Q: The target is a bacterial thiamin/hydroxymethyl pyrimidine-binding YkoF putative domain-containing protein: MLITAQFSIYPLKVENYGDYVYDTVRIVKSFGLDVTVGPTSSVTYGDSELIFKAFNEVMRQFEGKVHFVFVITLSNACPKP

The starting binder is a nanobody, numbered sequentially: DVQLQASGGGSVQAGGSLRLSCVASQNISNFESVGWYRQVPGSQRERVALIVYDETFFAGSVEGRFTISRDNAKNSIYLQMNNLKPEDSAVYYCRASSDGSYWGQGTQVTVSS

A model of the two together, with the target as the first chain:
């Protein structure tokens, strides 16, 4: 189903947290998803299966490297622009 | 500059099968994302199948009928299309992506009822 996903990642106890934020956006884009980067969070829109695969890949690539909080808000109520 | 050569298109009756191939001029392991898109006249290209990292994705309209694979030794990406339907008729394009996108020329698939 088509959804909007707002997401942000908060790496914990690291000096290079900006690298992980950048990589999160890069990984989501690599799934063919457009990402709008905002001041506190990013937004993508697309097929829910593809978006969940992208988010899972972010978590998989950070496994064992950094502890994080990944905040994800999903909606099916936003009209396509 | 990366070049992609797509082939394997053709005409087939509904229920038939085709196998598309795409050969890259560079090692396909250098790309984070490889896959196939399709386009009918008057529409935007639609995502058909991707391999991204260790994940695969299929458009809902082709799931269960199409499979995608890569062969690093042959530098190739394949789309196996089974149980083809007239609505699968389109020009199919292969794509490879890392920090930019590279597209092959299209190969026509025509499915008659």
């Amino acid at each position: 189903m088509l959804i909007t996903a707002q997401f942000s990642i908060y790496p914990l106890k690291v000096e290079n947290y900006g690298d992980y934020v950048y990589d999160t956006v890069r990984i989501v884009k690599s799934f063919g998803l457009d990402v709008t980067v905002g001041p506190t969070s990013s937004v993508t829109y697309g097929d829910s299966e593809l978006i969940f695969k992208a988010f899972n890949e972010v978590m998989r690539q950070f496994e064992g490297k950094v502890h994080f909080v990944f905040v994800i808000t999903l909606s099916n109520a936003c009209p396509k622009p | 500059d990366v070049q992609l050569q797509a082939s394997g298109g053709g005409s087939v009756q509904a229920g038939g099968s085709l196998r598309l191939s795409c050969v890259a001029s560079q090692n396909i392991s250098n790309f984070e994302s490889v896959g196939w898109y399709r386009q009918v006249p008057g529409s935007q290209r639609e995502r058909v199948a991707l391999i991204v990292y260790d994940e695969t994705f299929f458009a809902g309209s082709v799931e269960g009928r199409f499979t995608i694979s890569r062969d690093n030794a042959k530098n190739s990406i394949y789309l196996q299309m089974n149980n083809l339907k007239p609505e699968d008729s389109a020009v199919y394009y292969c794509r490879a992506s890392s920090d930019g996108s590279y597209w092959g020329q299209g190969t026509q698939v025509t499915v008659s009822s």

A: All structures and binding outcomes here are computed predictions, not measurements.

Q: Binder Tyr53 in CDR2 hydrogen-bonds to target Arg26 and contacts Ile27, Ser30, Phe31 and Glu57, while binder Thr56 grazes target Lys53. Up, down or flat: how does p.Tyr53Ser/p.Thr56Trp affect binding?

A: Down, by prediction, so the starting design remains the incumbent. The mutant has no reliable pose to interpret. Losing the well-packed tyrosine may be responsible, but the tryptophan could contribute.

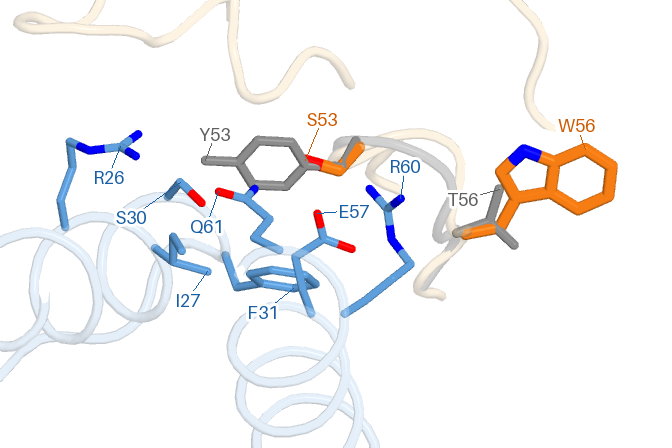
The p.Tyr53Ser/p.Thr56Trp mutant is overlaid on the starting pose, with old side chains gray, new ones orange and target residues, including Arg26 and Phe31, blue. Only one of the repeated predictions is pictured each time, with dashes for its possible hydrogen bonds; a bond that most other predictions lack is treated as absent in the text.

Q: Binder Phe57 in CDR2 rests on target Asp47 and Leu50, and binder Ser97 in CDR3 has no stable contact. How should p.Phe57Leu/p.Ser97Ile affect complex formation?

A: It is predicted to be strongly favoured, and both edits are kept. Leu57 meets target Phe31 and Lys53, and Ile97 meets target Ser30. Binder Asp99 gains a hydrogen bond to target Tyr22, while binder Arg47 loses its contacts and Tyr53 its bond to target Arg26. Nonpolar packing around Ser30 and Phe31 probably helps, though neither edit can be credited alone.

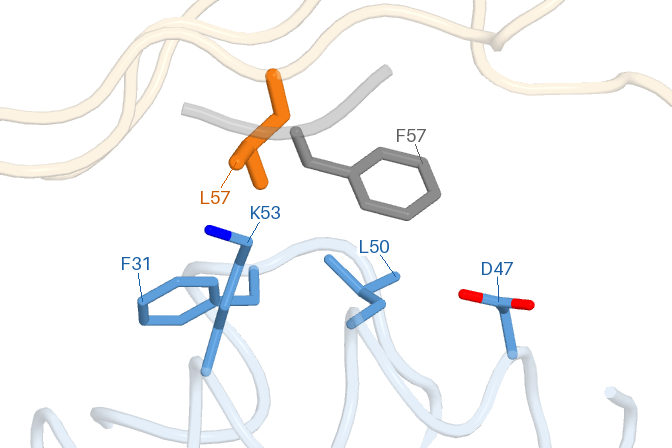
The p.Phe57Leu edit is shown with target Phe31, Asp47, Leu50 and Lys53.

Q: The binder's own Leu50, in CDR2, lies against target Phe31. Hypothetically, would p.Leu50Ala make binding worse or better?

A: Much worse in the prediction, so leucine stays. Ala50 makes no lasting contact, and hydrogen bonds rearrange elsewhere. A methyl group is probably too short to cover the Phe31 ring.

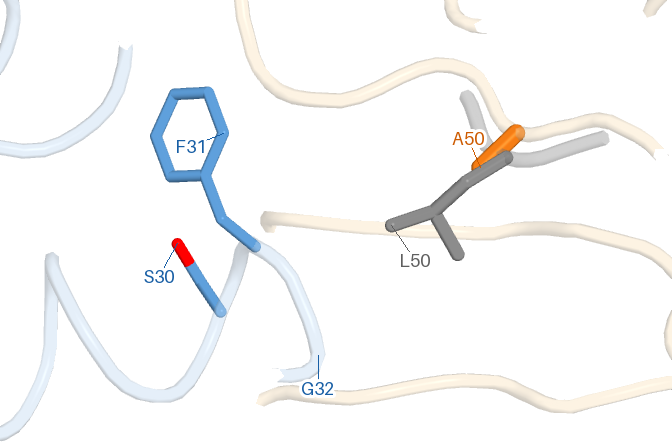
The p.Leu50Ala edit appears beside target Ser30, Phe31 and Gly32.

Q: Binder Asp99 in CDR3 hydrogen-bonds to target Tyr22. Summarise the binding consequence of p.Asp99Tyr.

A: Enhanced binding is predicted, making this the incumbent. Tyr99 lies across target Tyr22, Val25, Arg26 and Lys29. This helical surface, including the hydrocarbon stems of arginine and lysine, seems to suit a broad ring better than a small carboxylate.

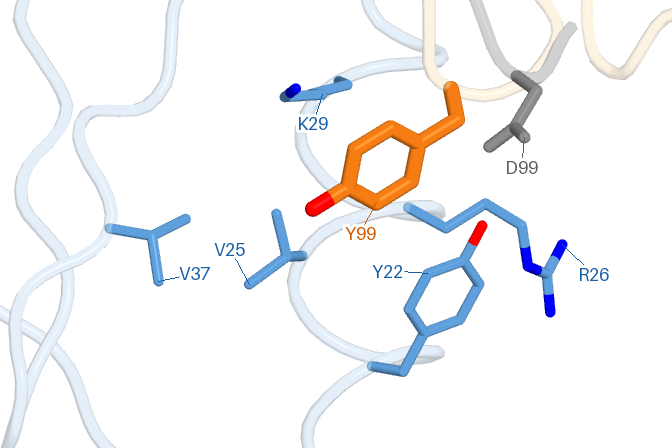
The p.Asp99Tyr edit is drawn with target Tyr22, Val25, Arg26 and Lys29.

Q: Binder Tyr99 covers that patch, and Ser33 in CDR1 hydrogen-bonds to the backbone of target Ser30. What happens with p.Ser33Asn/p.Tyr99Arg?

A: Predicted binding deteriorates sharply, and neither edit is kept. Asn33 retains the backbone bond, but Arg99 finds no steady partner, and binder Glu32, Leu50 and Val52 lose packing. Both the missing ring and the extra bulk at position 33 could matter.

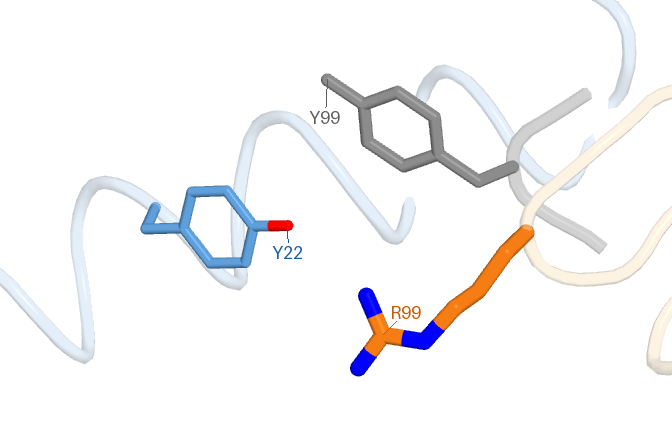
The p.Tyr99Arg edit is shown with target Tyr22, the incumbent overlaid on the mutant's pose.

Q: Binder Tyr53 now hydrogen-bonds to target Ser30 and touches Ile27, Ser30, Phe31, Glu57 and Gln61. Is p.Tyr53Phe a worse binder than the incumbent?

A: No, it is predicted to bind about the same, and tyrosine stays. Phe53 loses the hydrogen bond and the Gln61 contact but keeps the rest, suggesting that the ring matters more than its hydroxyl.

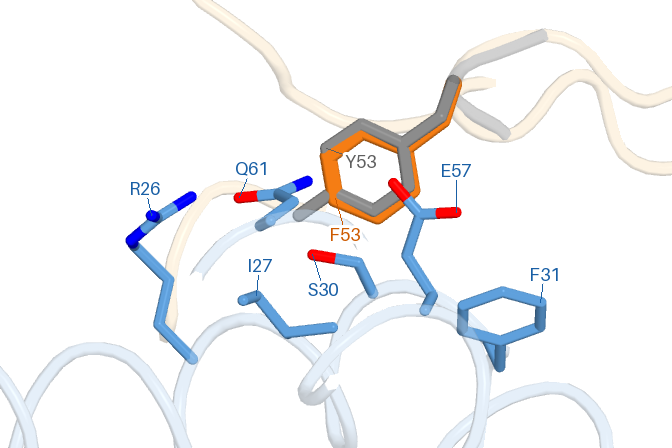
The p.Tyr53Phe edit appears among target Ile27, Ser30, Phe31, Glu57 and Gln61.

Q: Binder Ser33 bonds to the target's Ser30 backbone, and Arg95 in CDR3 just brushes target Gly32. Is binding up, down or flat with p.Ser33Arg/p.Arg95Leu?

A: Far down, as computed, so the incumbent stands. No dependable pose emerges, so contacts cannot show which edit is responsible.

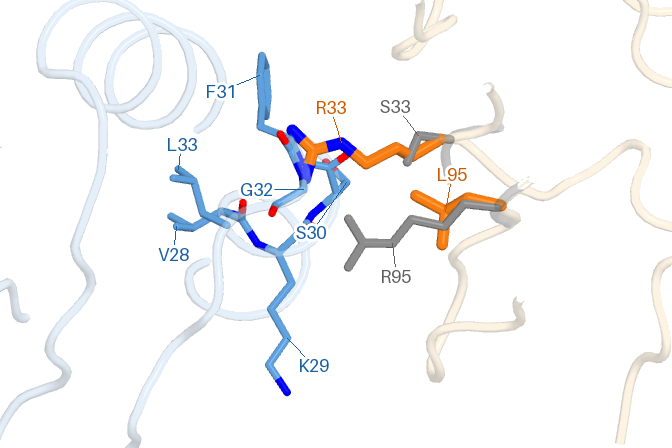
The p.Ser33Arg/p.Arg95Leu mutant is overlaid on the incumbent's pose near target Ser30, Phe31 and Gly32.

Q: Binder Glu32 in CDR1 touches target Arg26 and Ser30, forming a salt bridge with the arginine. Predict the effect of p.Glu32Asp on complex formation.

A: It is predicted to be favoured, and the edit carries forward. Asp32 makes the same contacts, so they do not explain the gain. A shorter side chain may give up less freedom in forming the bridge.

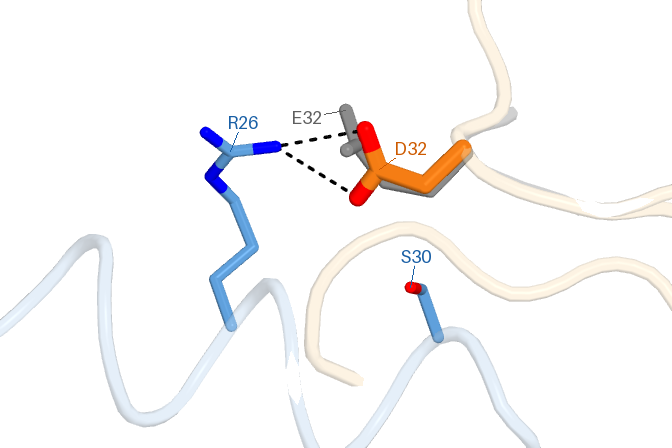
The p.Glu32Asp edit is shown beside target Arg26 and Ser30.

Q: Binder Ile97 sits against target Ser30. Would p.Ile97Tyr make binding worse or better?

A: Modelled binding is much worse, so isoleucine remains. Tyr97 reaches target Lys29 as well as Ser30, but binder Asp32 and Tyr99 lose some packing, and Tyr53 loses its hydrogen bond to Ser30. The larger ring may unsettle the surrounding interface.

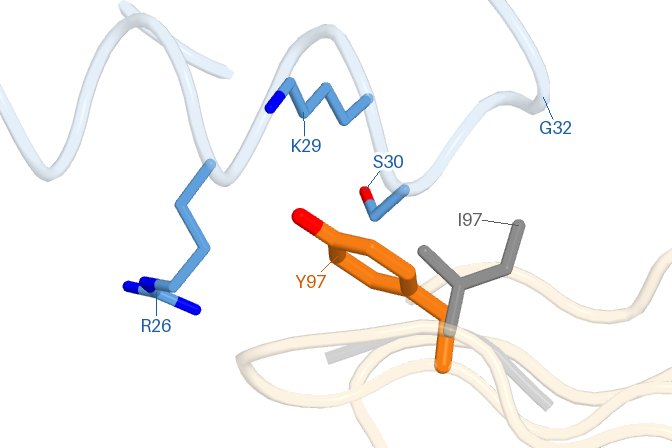
The p.Ile97Tyr edit is drawn with target Arg26, Lys29 and Ser30.

Q: Binder Asp54 in CDR2 makes only glancing contact with target Arg60. What is the binding consequence of p.Asp54Phe?

A: Essentially unaltered binding is predicted, and aspartate stays. Phe54 leans on Arg60, but this apparently peripheral contact brings no clear benefit.

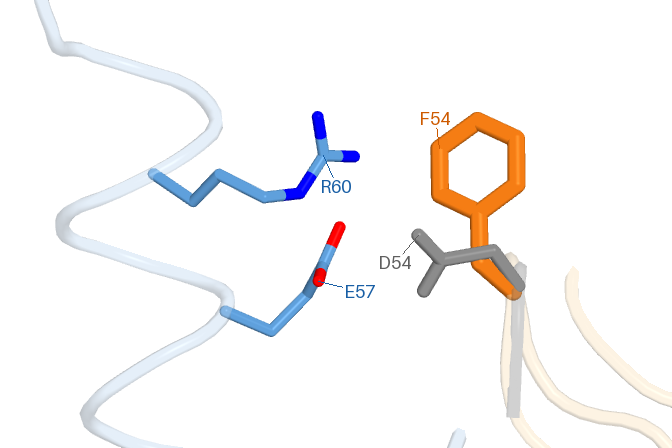
The p.Asp54Phe edit appears with target Glu57 and Arg60.

Q: Binder Tyr99 still spans target Tyr22, Val25, Arg26 and Lys29. What happens when the binder carries p.Tyr99Arg alone?

A: Binding is expected to deteriorate, so the edit is dropped. Arg99 only skims Tyr22 and Lys29. It gives up the ring's packing, and its positive charge probably fits poorly near Arg26 and Lys29.

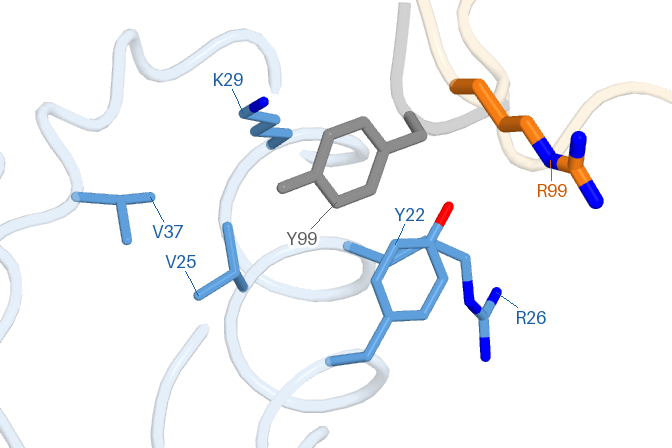
The p.Tyr99Arg edit is shown with target Tyr22, Val25, Arg26 and Lys29.

Q: Binder Glu55 in CDR2 forms a salt bridge with target Lys53, while Gly100 in CDR3 has no consistent contact. Is the binder worse after p.Glu55Met/p.Gly100Asp?

A: No, it is predicted to bind better and becomes the incumbent. Met55 trades the bridge for packing against target Phe31, Asp100 has no steady partner, and binder Leu57 leaves target Lys53. Further burial of Phe31 is a plausible reason, although an indirect effect of Asp100 remains possible.

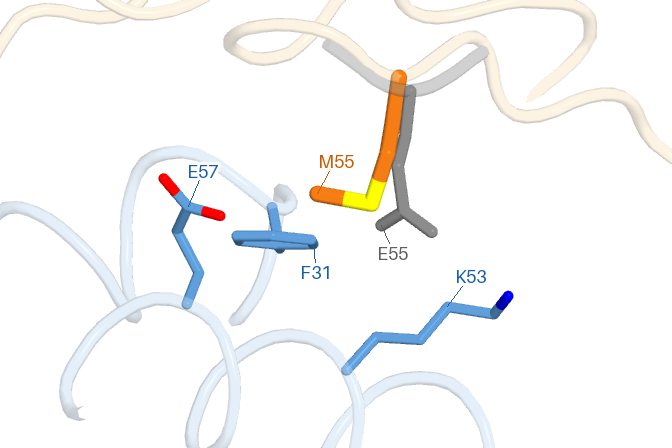
The p.Glu55Met edit is drawn beside target Phe31, Lys53 and Glu57.

Q: With binder Tyr99 on its patch from target Tyr22 to Lys29, does p.Tyr99Trp send binding up, down or leave it flat?

A: Predicted binding is flat, so tyrosine is retained. Trp99 covers the same residues and adds a backbone hydrogen bond to Lys29, while binder Leu57 regains target Lys53. Either aromatic side chain seems sufficient here.

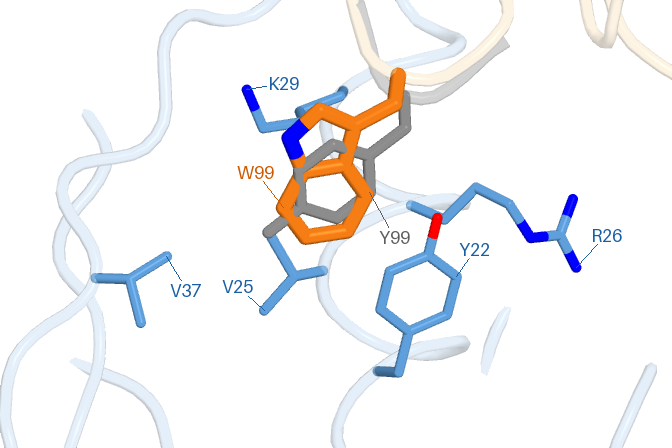
The p.Tyr99Trp edit appears with target Tyr22, Val25, Arg26 and Lys29.

Q: Binder Tyr53 hydrogen-bonds to target Arg26 and Ser30 amid Ile27, Phe31, Glu57 and Gln61, and binder Tyr99 holds its usual patch. Predict complex formation for p.Tyr53Leu/p.Tyr99Gln.

A: It is predicted to be strongly disfavoured, leaving the incumbent in place. Leu53 touches only target Glu57, and Gln99 only target Tyr22, to which it hydrogen-bonds. Lost aromatic packing is the likely cause, though each edit's share is unknown.

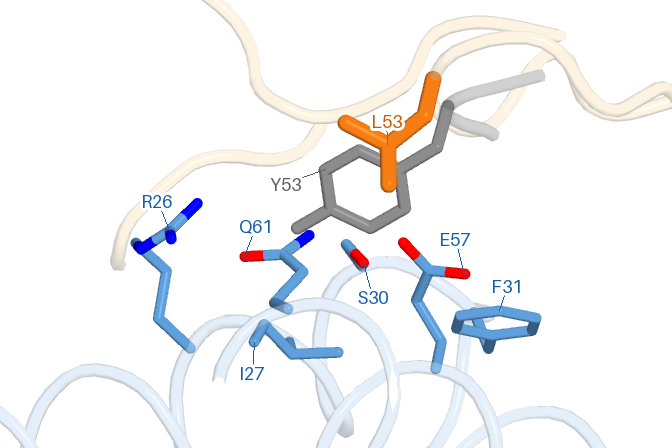
The p.Tyr53Leu edit is shown among target Ile27, Ser30, Phe31 and Glu57.

Q: Binder Asp32 pairs with target Arg26, and both it and binder Ile97 touch target Ser30. Hypothetically, is binding worse or better with p.Asp32Tyr/p.Ile97Glu?

A: Far worse, as modelled, and both edits are discarded. The pose shifts: Tyr32 contacts target Ser30, Phe31 and Glu57, and Glu97 takes over the Arg26 salt bridge. Binder Leu50, Val52 and Tyr53 lose packing that the new contacts apparently cannot replace.

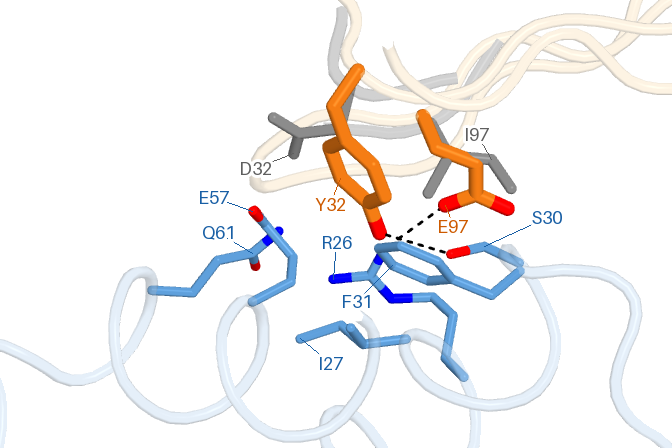
The p.Asp32Tyr/p.Ile97Glu edits appear with target Arg26, Ser30, Phe31 and Glu57, the incumbent overlaid on the mutant's pose.

Q: Binder Ser33 nestles against target Ser30 and bonds to its backbone. Summarise the consequence of p.Ser33Arg by itself.

A: Greatly reduced binding is predicted, so serine stays. Again there is no trustworthy pose, now without any edit at binder position 95. Arginine is probably too large for a site so close to the target's backbone.

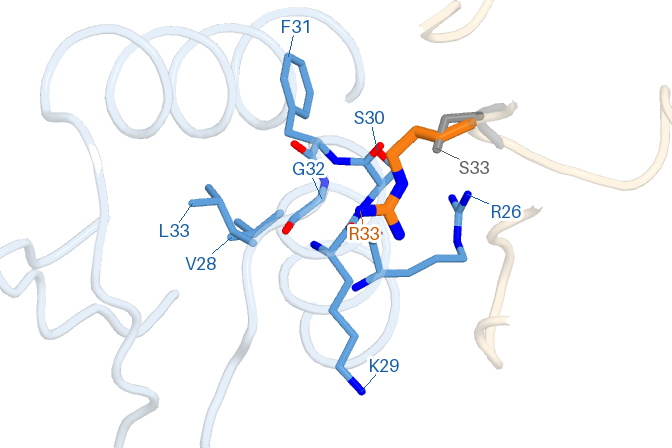
The p.Ser33Arg mutant is overlaid on the incumbent's pose beside target Lys29, Ser30 and Phe31.

Q: Binder Val52 in CDR2 contacts target Ser30 and Phe31, and binder Ile97 also contacts Ser30. What happens to binding with p.Val52Asn/p.Ile97Thr?

A: It is predicted to deteriorate greatly, and the incumbent holds. Asn52 keeps both contacts and adds hydrogen bonds to Ser30, while Thr97 moves to target Lys29. The new bonds may not repay the cost of stripping water from polar groups, but neither edit is isolated.

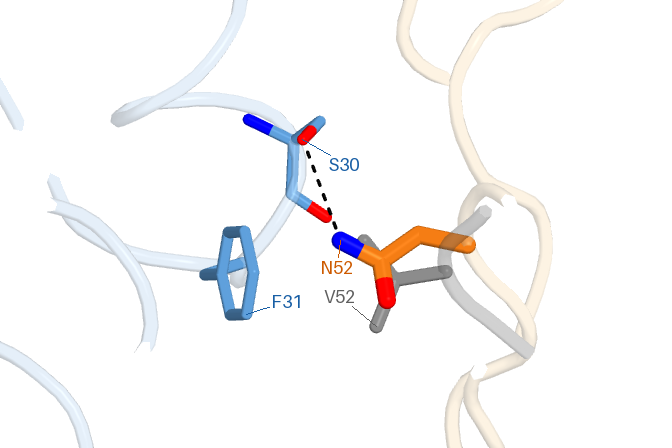
The p.Val52Asn edit is drawn with target Ser30 and Phe31.

Q: Which design is best overall?

A: The one carrying p.Glu32Asp/p.Glu55Met/p.Phe57Leu/p.Ser97Ile/p.Asp99Tyr/p.Gly100Asp. Its interface is confidently modelled, and its predicted binding is far better than the starting design's.

Its sequence is: DVQLQASGGGSVQAGGSLRLSCVASQNISNFDSVGWYRQVPGSQRERVALIVYDMTLFAGSVEGRFTISRDNAKNSIYLQMNNLKPEDSAVYYCRAISYDSYWGQGTQVTVSS

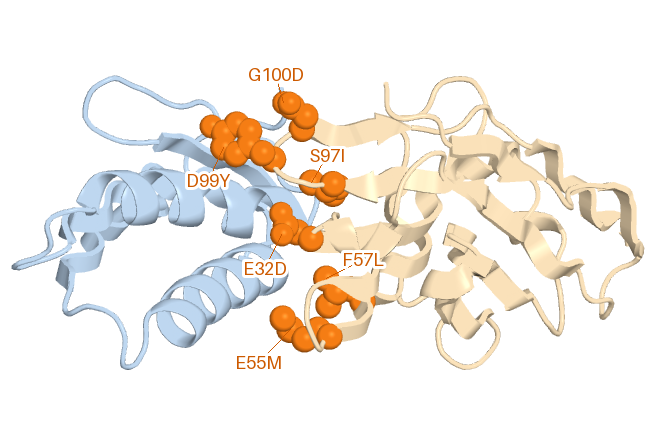
The whole final complex shows the target in pale blue and the binder in pale orange, with side chains that differ from the start as orange spheres.

Q: What does this target want from a binder?

A: The predictions favour nonpolar cover around target Ser30 and Phe31, supplied by binder Leu50, Val52, Met55, Leu57 and Ile97. They also favour two aromatic anchors: tyrosine or phenylalanine at binder position 53, between target Ile27, Phe31 and Glu57, and tyrosine or tryptophan at binder position 99, across target Tyr22, Val25, Arg26 and Lys29. In CDR1, they prefer aspartate at 32 to pair with target Arg26, and a small serine at 33 to bond to the target's backbone.

They argue against shrinking binder Leu50, placing a bulky ring at 97, or putting arginine at 33 or 99. Paired edits also suggest, less certainly, that the ring at 53 should stay and that 52 and 97 should remain nonpolar. Extra hydrogen bonds alone do not reliably improve predicted binding, and close, well-sized packing appears to matter more.